# Designing a nanobody against a Bacillota GNAT acetyltransferase

A protein surface where a strand runs beside a helix poses a double chemical problem: the strand offers backbone groups that need precisely placed hydrogen-bond partners, while the nonpolar side chains alongside need covering without crowding. The nanobody described here faced such a site on a GNAT-family acetyltransferase from Bacillota. All structures and effects on binding were predicted by computer, and none was measured.

Target sequence: MEQLQFLPFDKSMLQECVDLYQQVFSKEPWFDCDERSDVESYFINFYNLNKFAGYVLKRDDKIIALSLGFLKPWIKGEEYYIDQFCVDYSCQGKGIGSFLLNSIKNDLAQKNIHAMMLNTEKDYPSYQFYIKNGFLCFQDIRVLGCEF

Starting nanobody: EVQLVESGGGLVQPGGSLRLSCAASGFTISINPMAWFRQAPGKEREGVSGIVADIDFKYYADSVKGRFTISSDNAKNTVYLQMNSLRPEDTAVYYCARASPNYKTLSEEESYKYWGKGTLVTVSS

Here is the predicted structure of the unmutated complex.
Amino acid sequence: MEQLQFLPFDKSMLQECVDLYQQVFSKEPWFDCDERSDVESYFINFYNLNKFAGYVLKRDDKIIALSLGFLKPWIKGEEYYIDQFCVDYSCQGKGIGSFLLNSIKNDLAQKNIHAMMLNTEKDYPSYQFYIKNGFLCFQDIRVLGCEF
Amino acid sequence: EVQLVESGGGLVQPGGSLRLSCAASGFTISINPMAWFRQAPGKEREGVSGIVADIDFKYYADSVKGRFTISSDNAKNTVYLQMNSLRPEDTAVYYCARASPNYKTLSEEESYKYWGKGTLVTVSS
Repeated sequence: MEQLQFLPFDKSMLQECVDLYQQVFSKEPWFDCDERSDVESYFINFYNLNKFAGYVLKRDDKIIALSLGFLKPWIKGEEYYIDQFCVDYSCQGKGIGSFLLNSIKNDLAQKNIHAMMLNTEKDYPSYQFYIKNGFLCFQDIRVLGCEF
Repeated sequence: EVQLVESGGGLVQPGGSLRLSCAASGFTISINPMAWFRQAPGKEREGVSGIVADIDFKYYADSVKGRFTISSDNAKNTVYLQMNSLRPEDTAVYYCARASPNYKTLSEEESYKYWGKGTLVTVSS
């Protein structure tokens, strides 16, 4: 039986989500070769965040897209910060990502949350995907890092 | 205001065909999961078919697969159910529905918040 499910991320989904993450990001343009145990730890640590929020889209009992992040507080409430967002390689270009984002917007609105944030690579196709889906580029903001 | 208006029901002989229409207003059907349900006399309401047009996703109850086809026309904001090879057990009131914003499983009745008033289909000699 064909099914489509929109669900909050649950710890029981961890292994399947790690599989999806590795399959997506091991390919162009990322070409990641992270160890599975490191990816698992990353997901576990995110899940254990006090403000964790995550979503999956399942088709016929297979997770085909996921969003992983947290509710970031700010002076007027909360916003959903997307740390990871990926769609199964075989499902890309078929509207799945846009549908998941729309479903997330609707769920967040039920919780009186009306903003999403993320960082993405300027020259990757994902940037255009987010712009098409209503995200705005904050041209006067810079992401700064410091290693030591 | 969300409104769903079904039409196209009627009396038809076994083996016949009907096309149901669900005209939607107050929202855009292309971005919202939509479904047809039916309720036969003395039975619980059951899912028949559903559609998420934006992702080219459709589902059918096992009892109607191969006989019924769900489709949409975004320009008319209308969902259709083409019903072929009709049987007496298809006799029911057919309802159009739109999913809740926080749905879980699109084939389940609990995922649907907005409902039309229904259109009667009778399959009889």

Residues are numbered sequentially along each chain, not by an antibody scheme. In the starting model, CDR3 paired with the target's N-terminal strand at Leu4 and Phe6, and CDR2 covered target Leu4, Ile96 and Phe99. Each round mutated the best design so far, called the template.

## Round 1: Pro101Asn

Pro101, in the binder's CDR3, rested against Gln110 on the target helix. Introducing Pro101Asn brought a decline in predicted binding. The variant had no reliable pose, so its contacts could not explain the loss, and it was dropped.

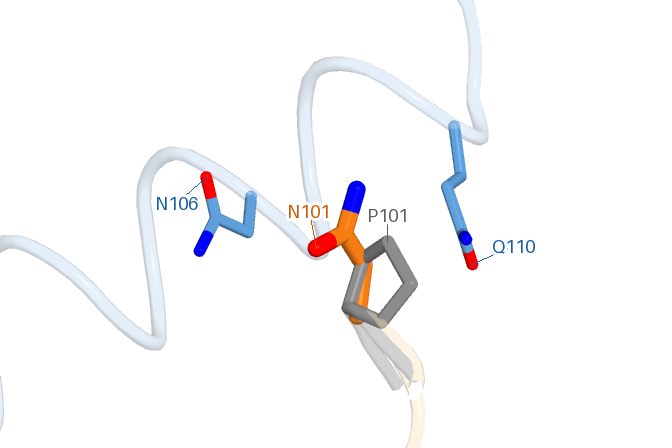
Pro101Asn near target Asn106 and Gln110, with the old side chain gray, the new one orange and target residues blue. In every panel, a dashed line is a polar contact in that particular model; the text follows the consensus of the predictions, so the two can differ.

## Round 2: Val52Met

Val52 in CDR2 lay against target Phe99. Val52Met greatly weakened predicted binding. No convincing complex emerged, perhaps because the longer methionine could not fit a space suited to valine.

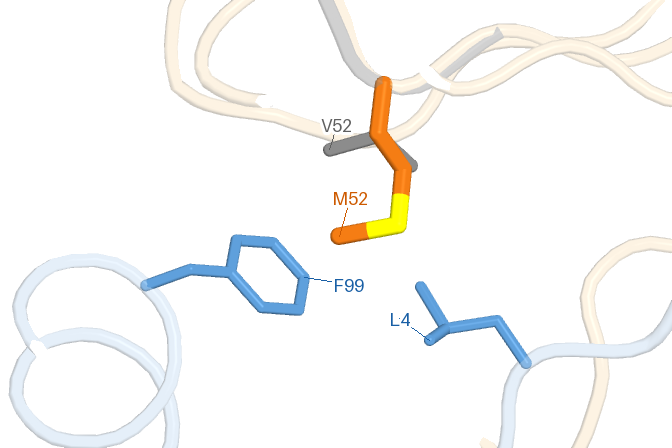
Val52Met, laid onto the earlier design's pose, with target Leu4 and Phe99.

## Round 3: Thr105Tyr

Thr105 in CDR3 touched and hydrogen-bonded to target Gln5. The Thr105Tyr variant was predicted to perform far worse than the template. Its placement was uncertain, but a large ring may be hard to accommodate amid the strand pairing.

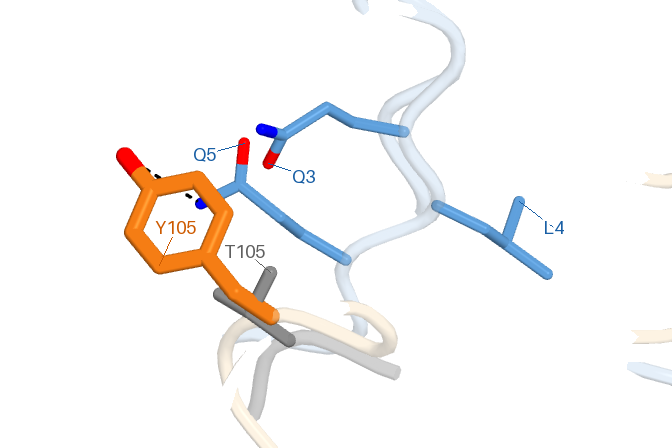
Thr105Tyr beside target Gln3, Leu4 and Gln5.

## Round 4: Phe57Val/Asn102Phe/Leu106Phe

Phe57 in CDR2 covered target Glu2, Gln3, Leu4 and Arg59. In CDR3, Asn102 grazed target Asp107, and Leu106 met target Leu4 through packing and a backbone hydrogen bond. With all three mutated, the computed outcome was a steep decline in binding. The model gave no dependable pose, and no single mutation could be blamed.

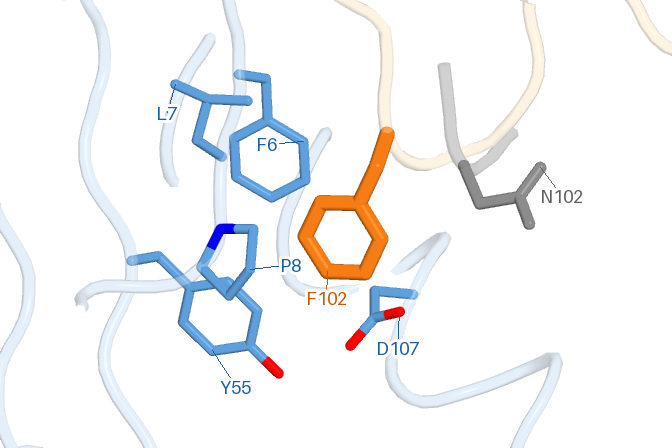
Asn102Phe with target Phe6, Leu7, Pro8, Tyr55 and Asp107.

## Round 5: Lys104Trp

Lys104 in CDR3 made a main-chain hydrogen bond with target Phe6 and leaned on Leu7. The Lys104Trp variant was predicted to be much the stronger binder, and it became the template.

Tryptophan kept the backbone bond and contacted target Leu4, Gln5, Phe6 and Phe99. Its indole probably filled the nonpolar space between strand and helix, which a charged lysine would suit poorly. Elsewhere, binder Val52 reached target Leu4, Tyr103 reached target Leu7, and Asn102 hydrogen-bonded to target Asp107, while binder Ile55 lost touch with target Leu4 and Gly95.

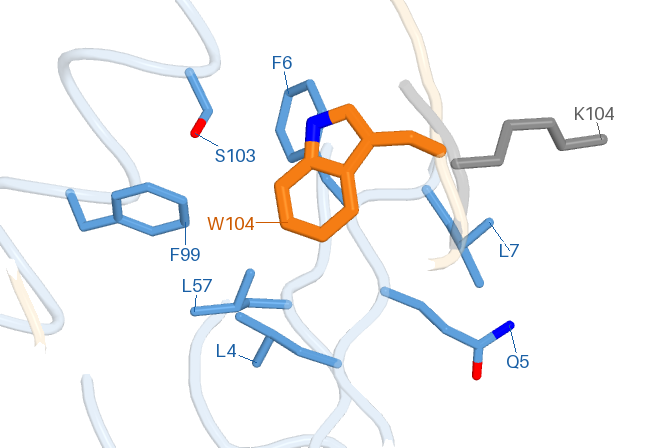
Lys104Trp among target Leu4, Gln5, Phe6, Leu7, Leu57, Phe99 and Ser103.

## Round 6: Tyr59Glu/Asn102Leu/Thr105Val

Tyr59 in CDR2 touched target Glu2. Binder Asn102 bonded to target Asp107 and touched Gln110, while binder Thr105 lay against target Gln3 and Gln5, hydrogen-bonding to the latter. Predicted binding after the triple mutation was sharply reduced.

Glu59 only skimmed the target's N-terminus. Leu102 and Val105 kept some packing but lost their hydrogen bonds, and binder Leu106 and Ser107 lost backbone bonds to target Gln3. Missing polar contacts, or a new acid near target Glu2, could have been responsible, but the effects were inseparable.

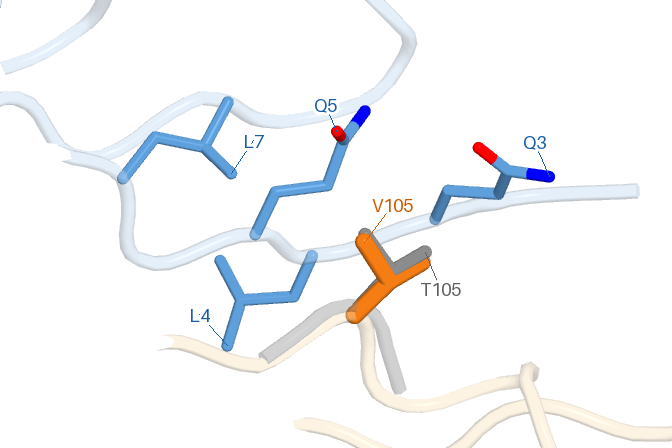
Thr105Val with target Gln3, Leu4, Gln5 and Leu7.

## Round 7: Ser107Thr

Ser107 in CDR3 hydrogen-bonded to target Gln3, partly through the backbone. Introducing Ser107Thr gave an improvement in predicted binding, and the mutation was carried forward. Threonine preserved the bonding and also packed against Gln3. The added methyl group likely supplied that contact, and β-branching may have favored an extended backbone.

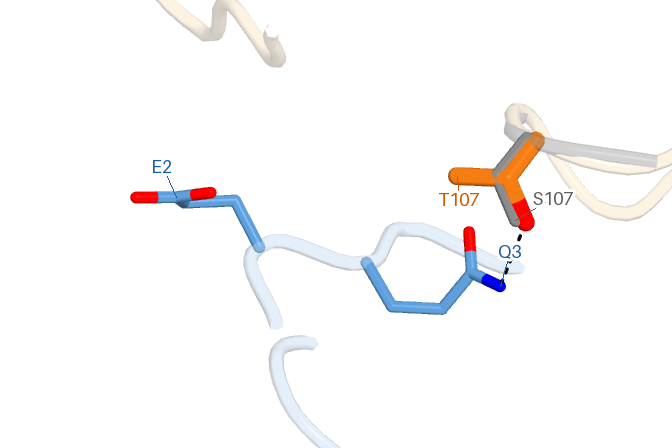
Ser107Thr next to target Glu2 and Gln3.

## Round 8: Phe57Leu

Binder Phe57 still spanned target Glu2, Gln3, Leu4 and Arg59. Phe57Leu weakened computed binding. Leucine retained only Leu4, and a new contact between binder Ile31 and target Asn102 did not compensate. The breadth of the ring seemed to matter beyond hydrophobicity alone.

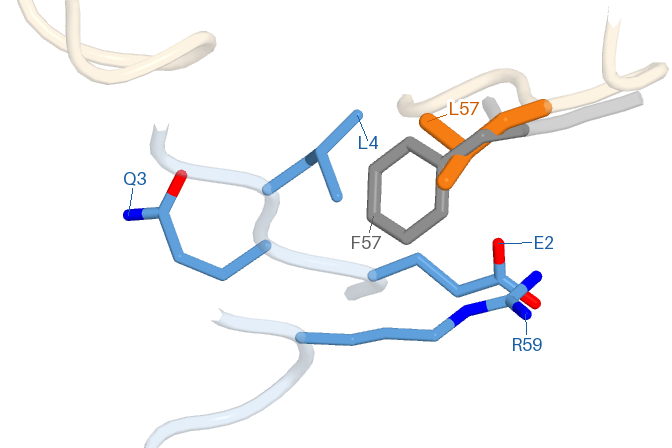
Phe57Leu with target Glu2, Gln3, Leu4 and Arg59.

## Round 9: Pro101Glu

Binder Pro101 now touched target Asn106 and Gln110 and shared a backbone hydrogen bond with Asp107. The Pro101Glu variant was predicted to perform on par with the template. Glutamate made the same contacts, suggesting that they did not depend on the proline ring. It was not kept.

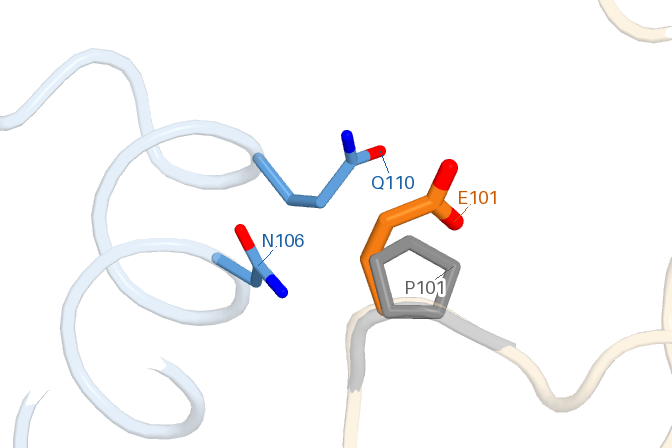
Pro101Glu near target Asn106 and Gln110.

## Round 10: Thr105Asp

Binder Thr105 sat against target Gln3 and Gln5, with a hydrogen bond to Gln5. When it became aspartate, the modelled outcome was a large decline in binding.

Asp105 hydrogen-bonded to both glutamines, yet binder Thr107 lost its packing and backbone bond with target Gln3. Aspartate favors strands less than threonine does and may have disturbed the pairing. Alongside the tyrosine result and the harder-to-read valine result, this suggested a position wanting a small, neutral, β-branched polar residue.

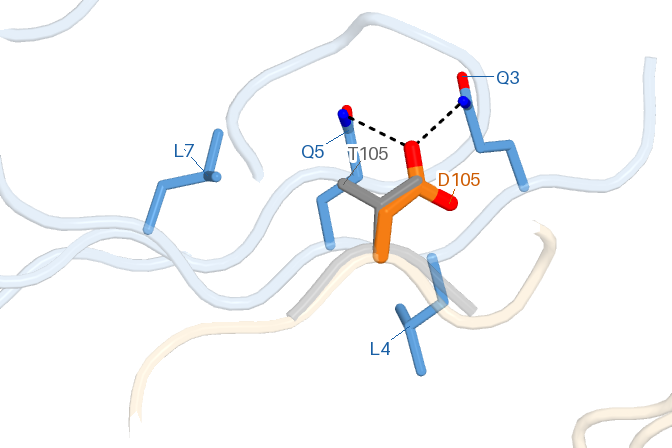
Thr105Asp with target Gln3, Leu4, Gln5 and Leu7.

## Round 11: Asp54Ala/Pro101Asn/Leu106Val

Asp54 in CDR2 had no persistent target contact. Binder Pro101 still met target Asn106, Asp107 and Gln110, and binder Leu106 paired with target Leu4. The triple variant was predicted to be the stronger binder and became the template.

Ala54 brushed target Lys94, while Asn101 and Val106 reproduced their predecessors' contacts. Binder Asn102 lost its hold on target Asp107 and Gln110, and Thr105 stopped touching target Gln3. These contacts did not explain the gain, and no mutation could take sole credit. Pro101Asn had been unfavorable alone in the starting design, so either its context had changed its effect or its companions outweighed it.

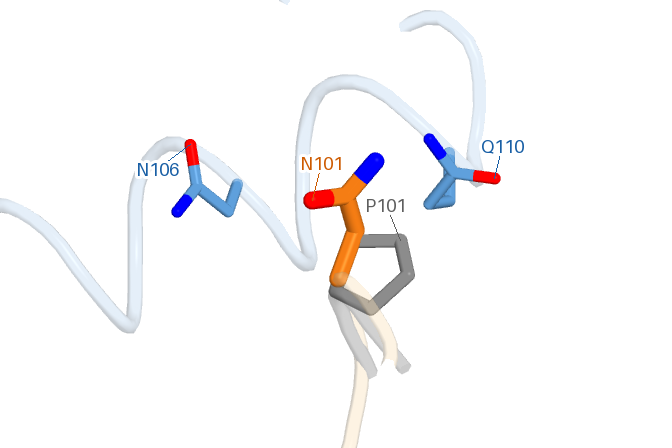
Pro101Asn with target Asn106 and Gln110.

## Round 12: Val52Trp

Binder Val52 contacted target Leu4 and Phe99. Computed binding after Val52Trp was drastically reduced, and no trustworthy pose remained. As with methionine, the likeliest reading was too much bulk for a tight space.

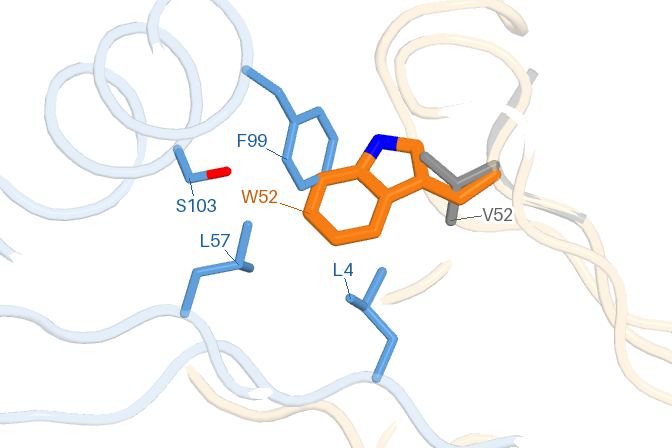
Val52Trp, laid onto the earlier design's pose, with target Leu4, Leu57, Phe99 and Ser103.

## Round 13: Thr107Arg

Binder Thr107 touched and hydrogen-bonded to target Gln3. Introducing Thr107Arg produced no real shift in predicted binding. Arginine lay along target Met1 and Gln3 and made hydrogen bonds involving the Glu2 backbone and Gln3. The cost of ordering a long side chain may have offset its reach, and threonine stayed.

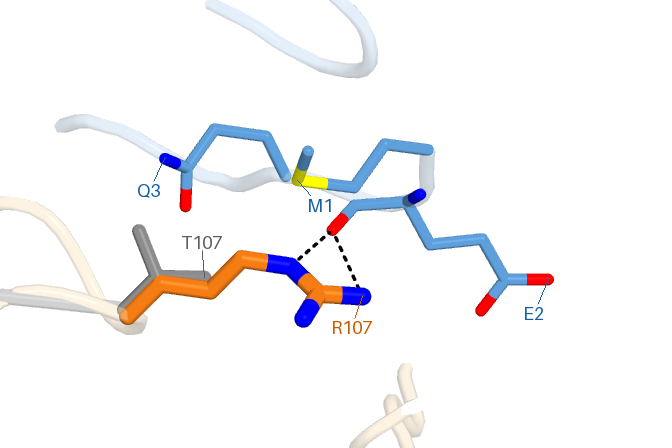
Thr107Arg with target Met1, Glu2 and Gln3.

## Round 14: Asn32Trp

Asn32 in CDR1 made only glancing contact with target Asn106. Asn32Trp had essentially no effect on predicted binding and was not retained. The indole settled against Asn106, but covering a polar residue at the rim probably offered little benefit.

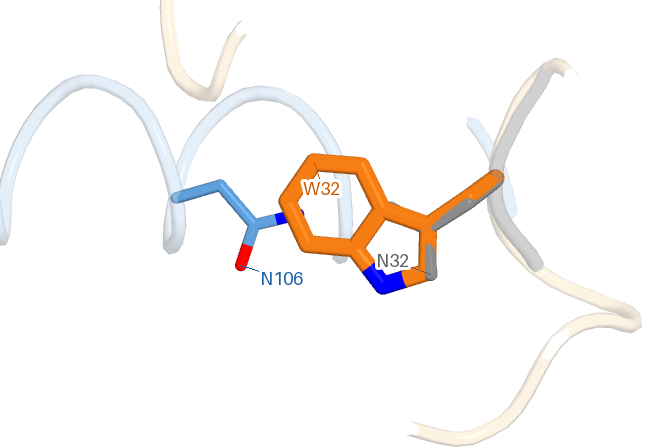
Asn32Trp beside target Asn106.

## Round 15: Lys58Glu

Lys58 in CDR2 lay just within reach of target Glu2. In the prediction, the Lys58Glu variant performed about as well as the template, which was kept. Glutamate was equally marginal, presumably too peripheral for the charge reversal to matter.

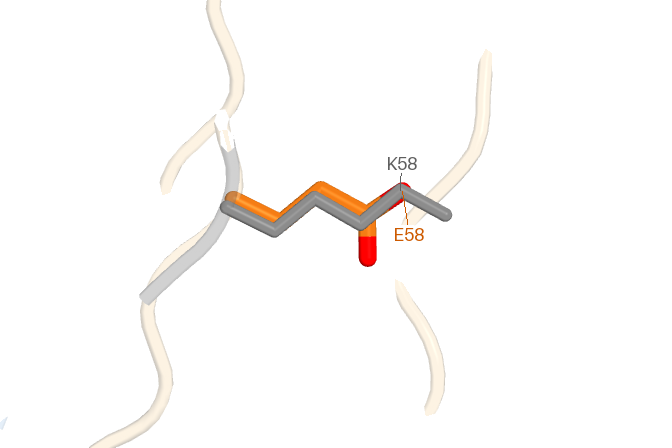
Lys58Glu, with no target residue close enough to be drawn.

## Round 16: Asn102Lys

Binder Asn102 by now only brushed target Phe6 and Asp107. On changing it to lysine, the predicted outcome was a decline in binding. Lysine grazed those residues and Gln110 without forming a salt bridge to Asp107. Such faint contacts left the loss unexplained.

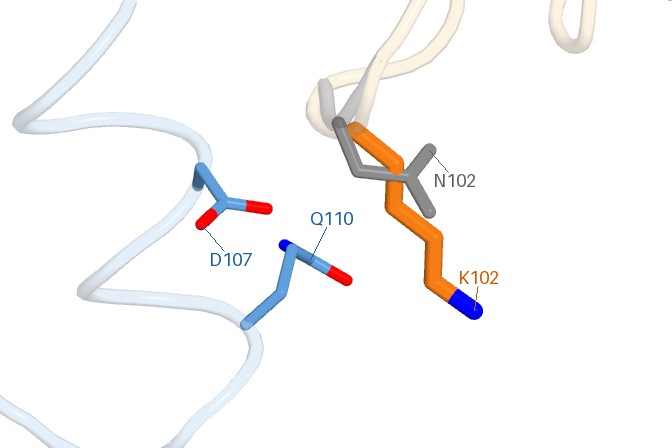
Asn102Lys near target Asp107 and Gln110.

## The final design

The best design was the round 11 template, carrying Asp54Ala/Pro101Asn/Lys104Trp/Leu106Val/Ser107Thr. It was predicted to bind far better than the starting nanobody, with a confidently modelled interface.

Final nanobody: EVQLVESGGGLVQPGGSLRLSCAASGFTISINPMAWFRQAPGKEREGVSGIVAAIDFKYYADSVKGRFTISSDNAKNTVYLQMNSLRPEDTAVYYCARASNNYWTVTEEESYKYWGKGTLVTVSS

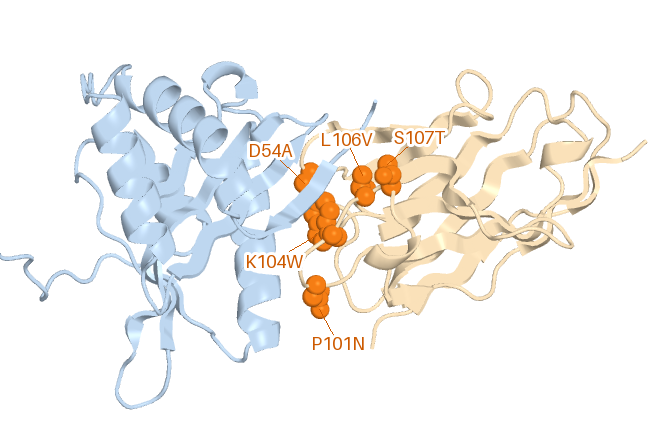
The whole final complex, with the target pale blue, the binder pale orange and the side chains that differ from the start as orange spheres.

## What this target wants

The predictions favor a CDR3 that pairs with the target's N-terminal strand, binder residue 104 bonding to Phe6 and residue 106 to Leu4. Tryptophan at 104, covering target Leu4, Phe6 and Phe99, gave the largest gain attributable to one mutation. Around it, the models favor threonine at 105 against target Gln5, a modest aliphatic residue at 106, and threonine over serine at 107 against target Gln3, with arginine comparable there. Binder Tyr103, never varied, contacted target Phe6, Leu7, Pro8, Tyr55 and Asp107, while position 101 met the helix and, in later templates, tolerated polar replacements for proline.

In CDR2, the predictions favor a compact valine at 52 and a broad aromatic ring at 57, with the untested Ile55 covering target Leu4, Ile96 and Phe99. They argue against bulk at binder position 52, tyrosine or aspartate at 105, leucine at 57 and lysine at 102. The peripheral changes at 32 and 58 brought no predicted benefit.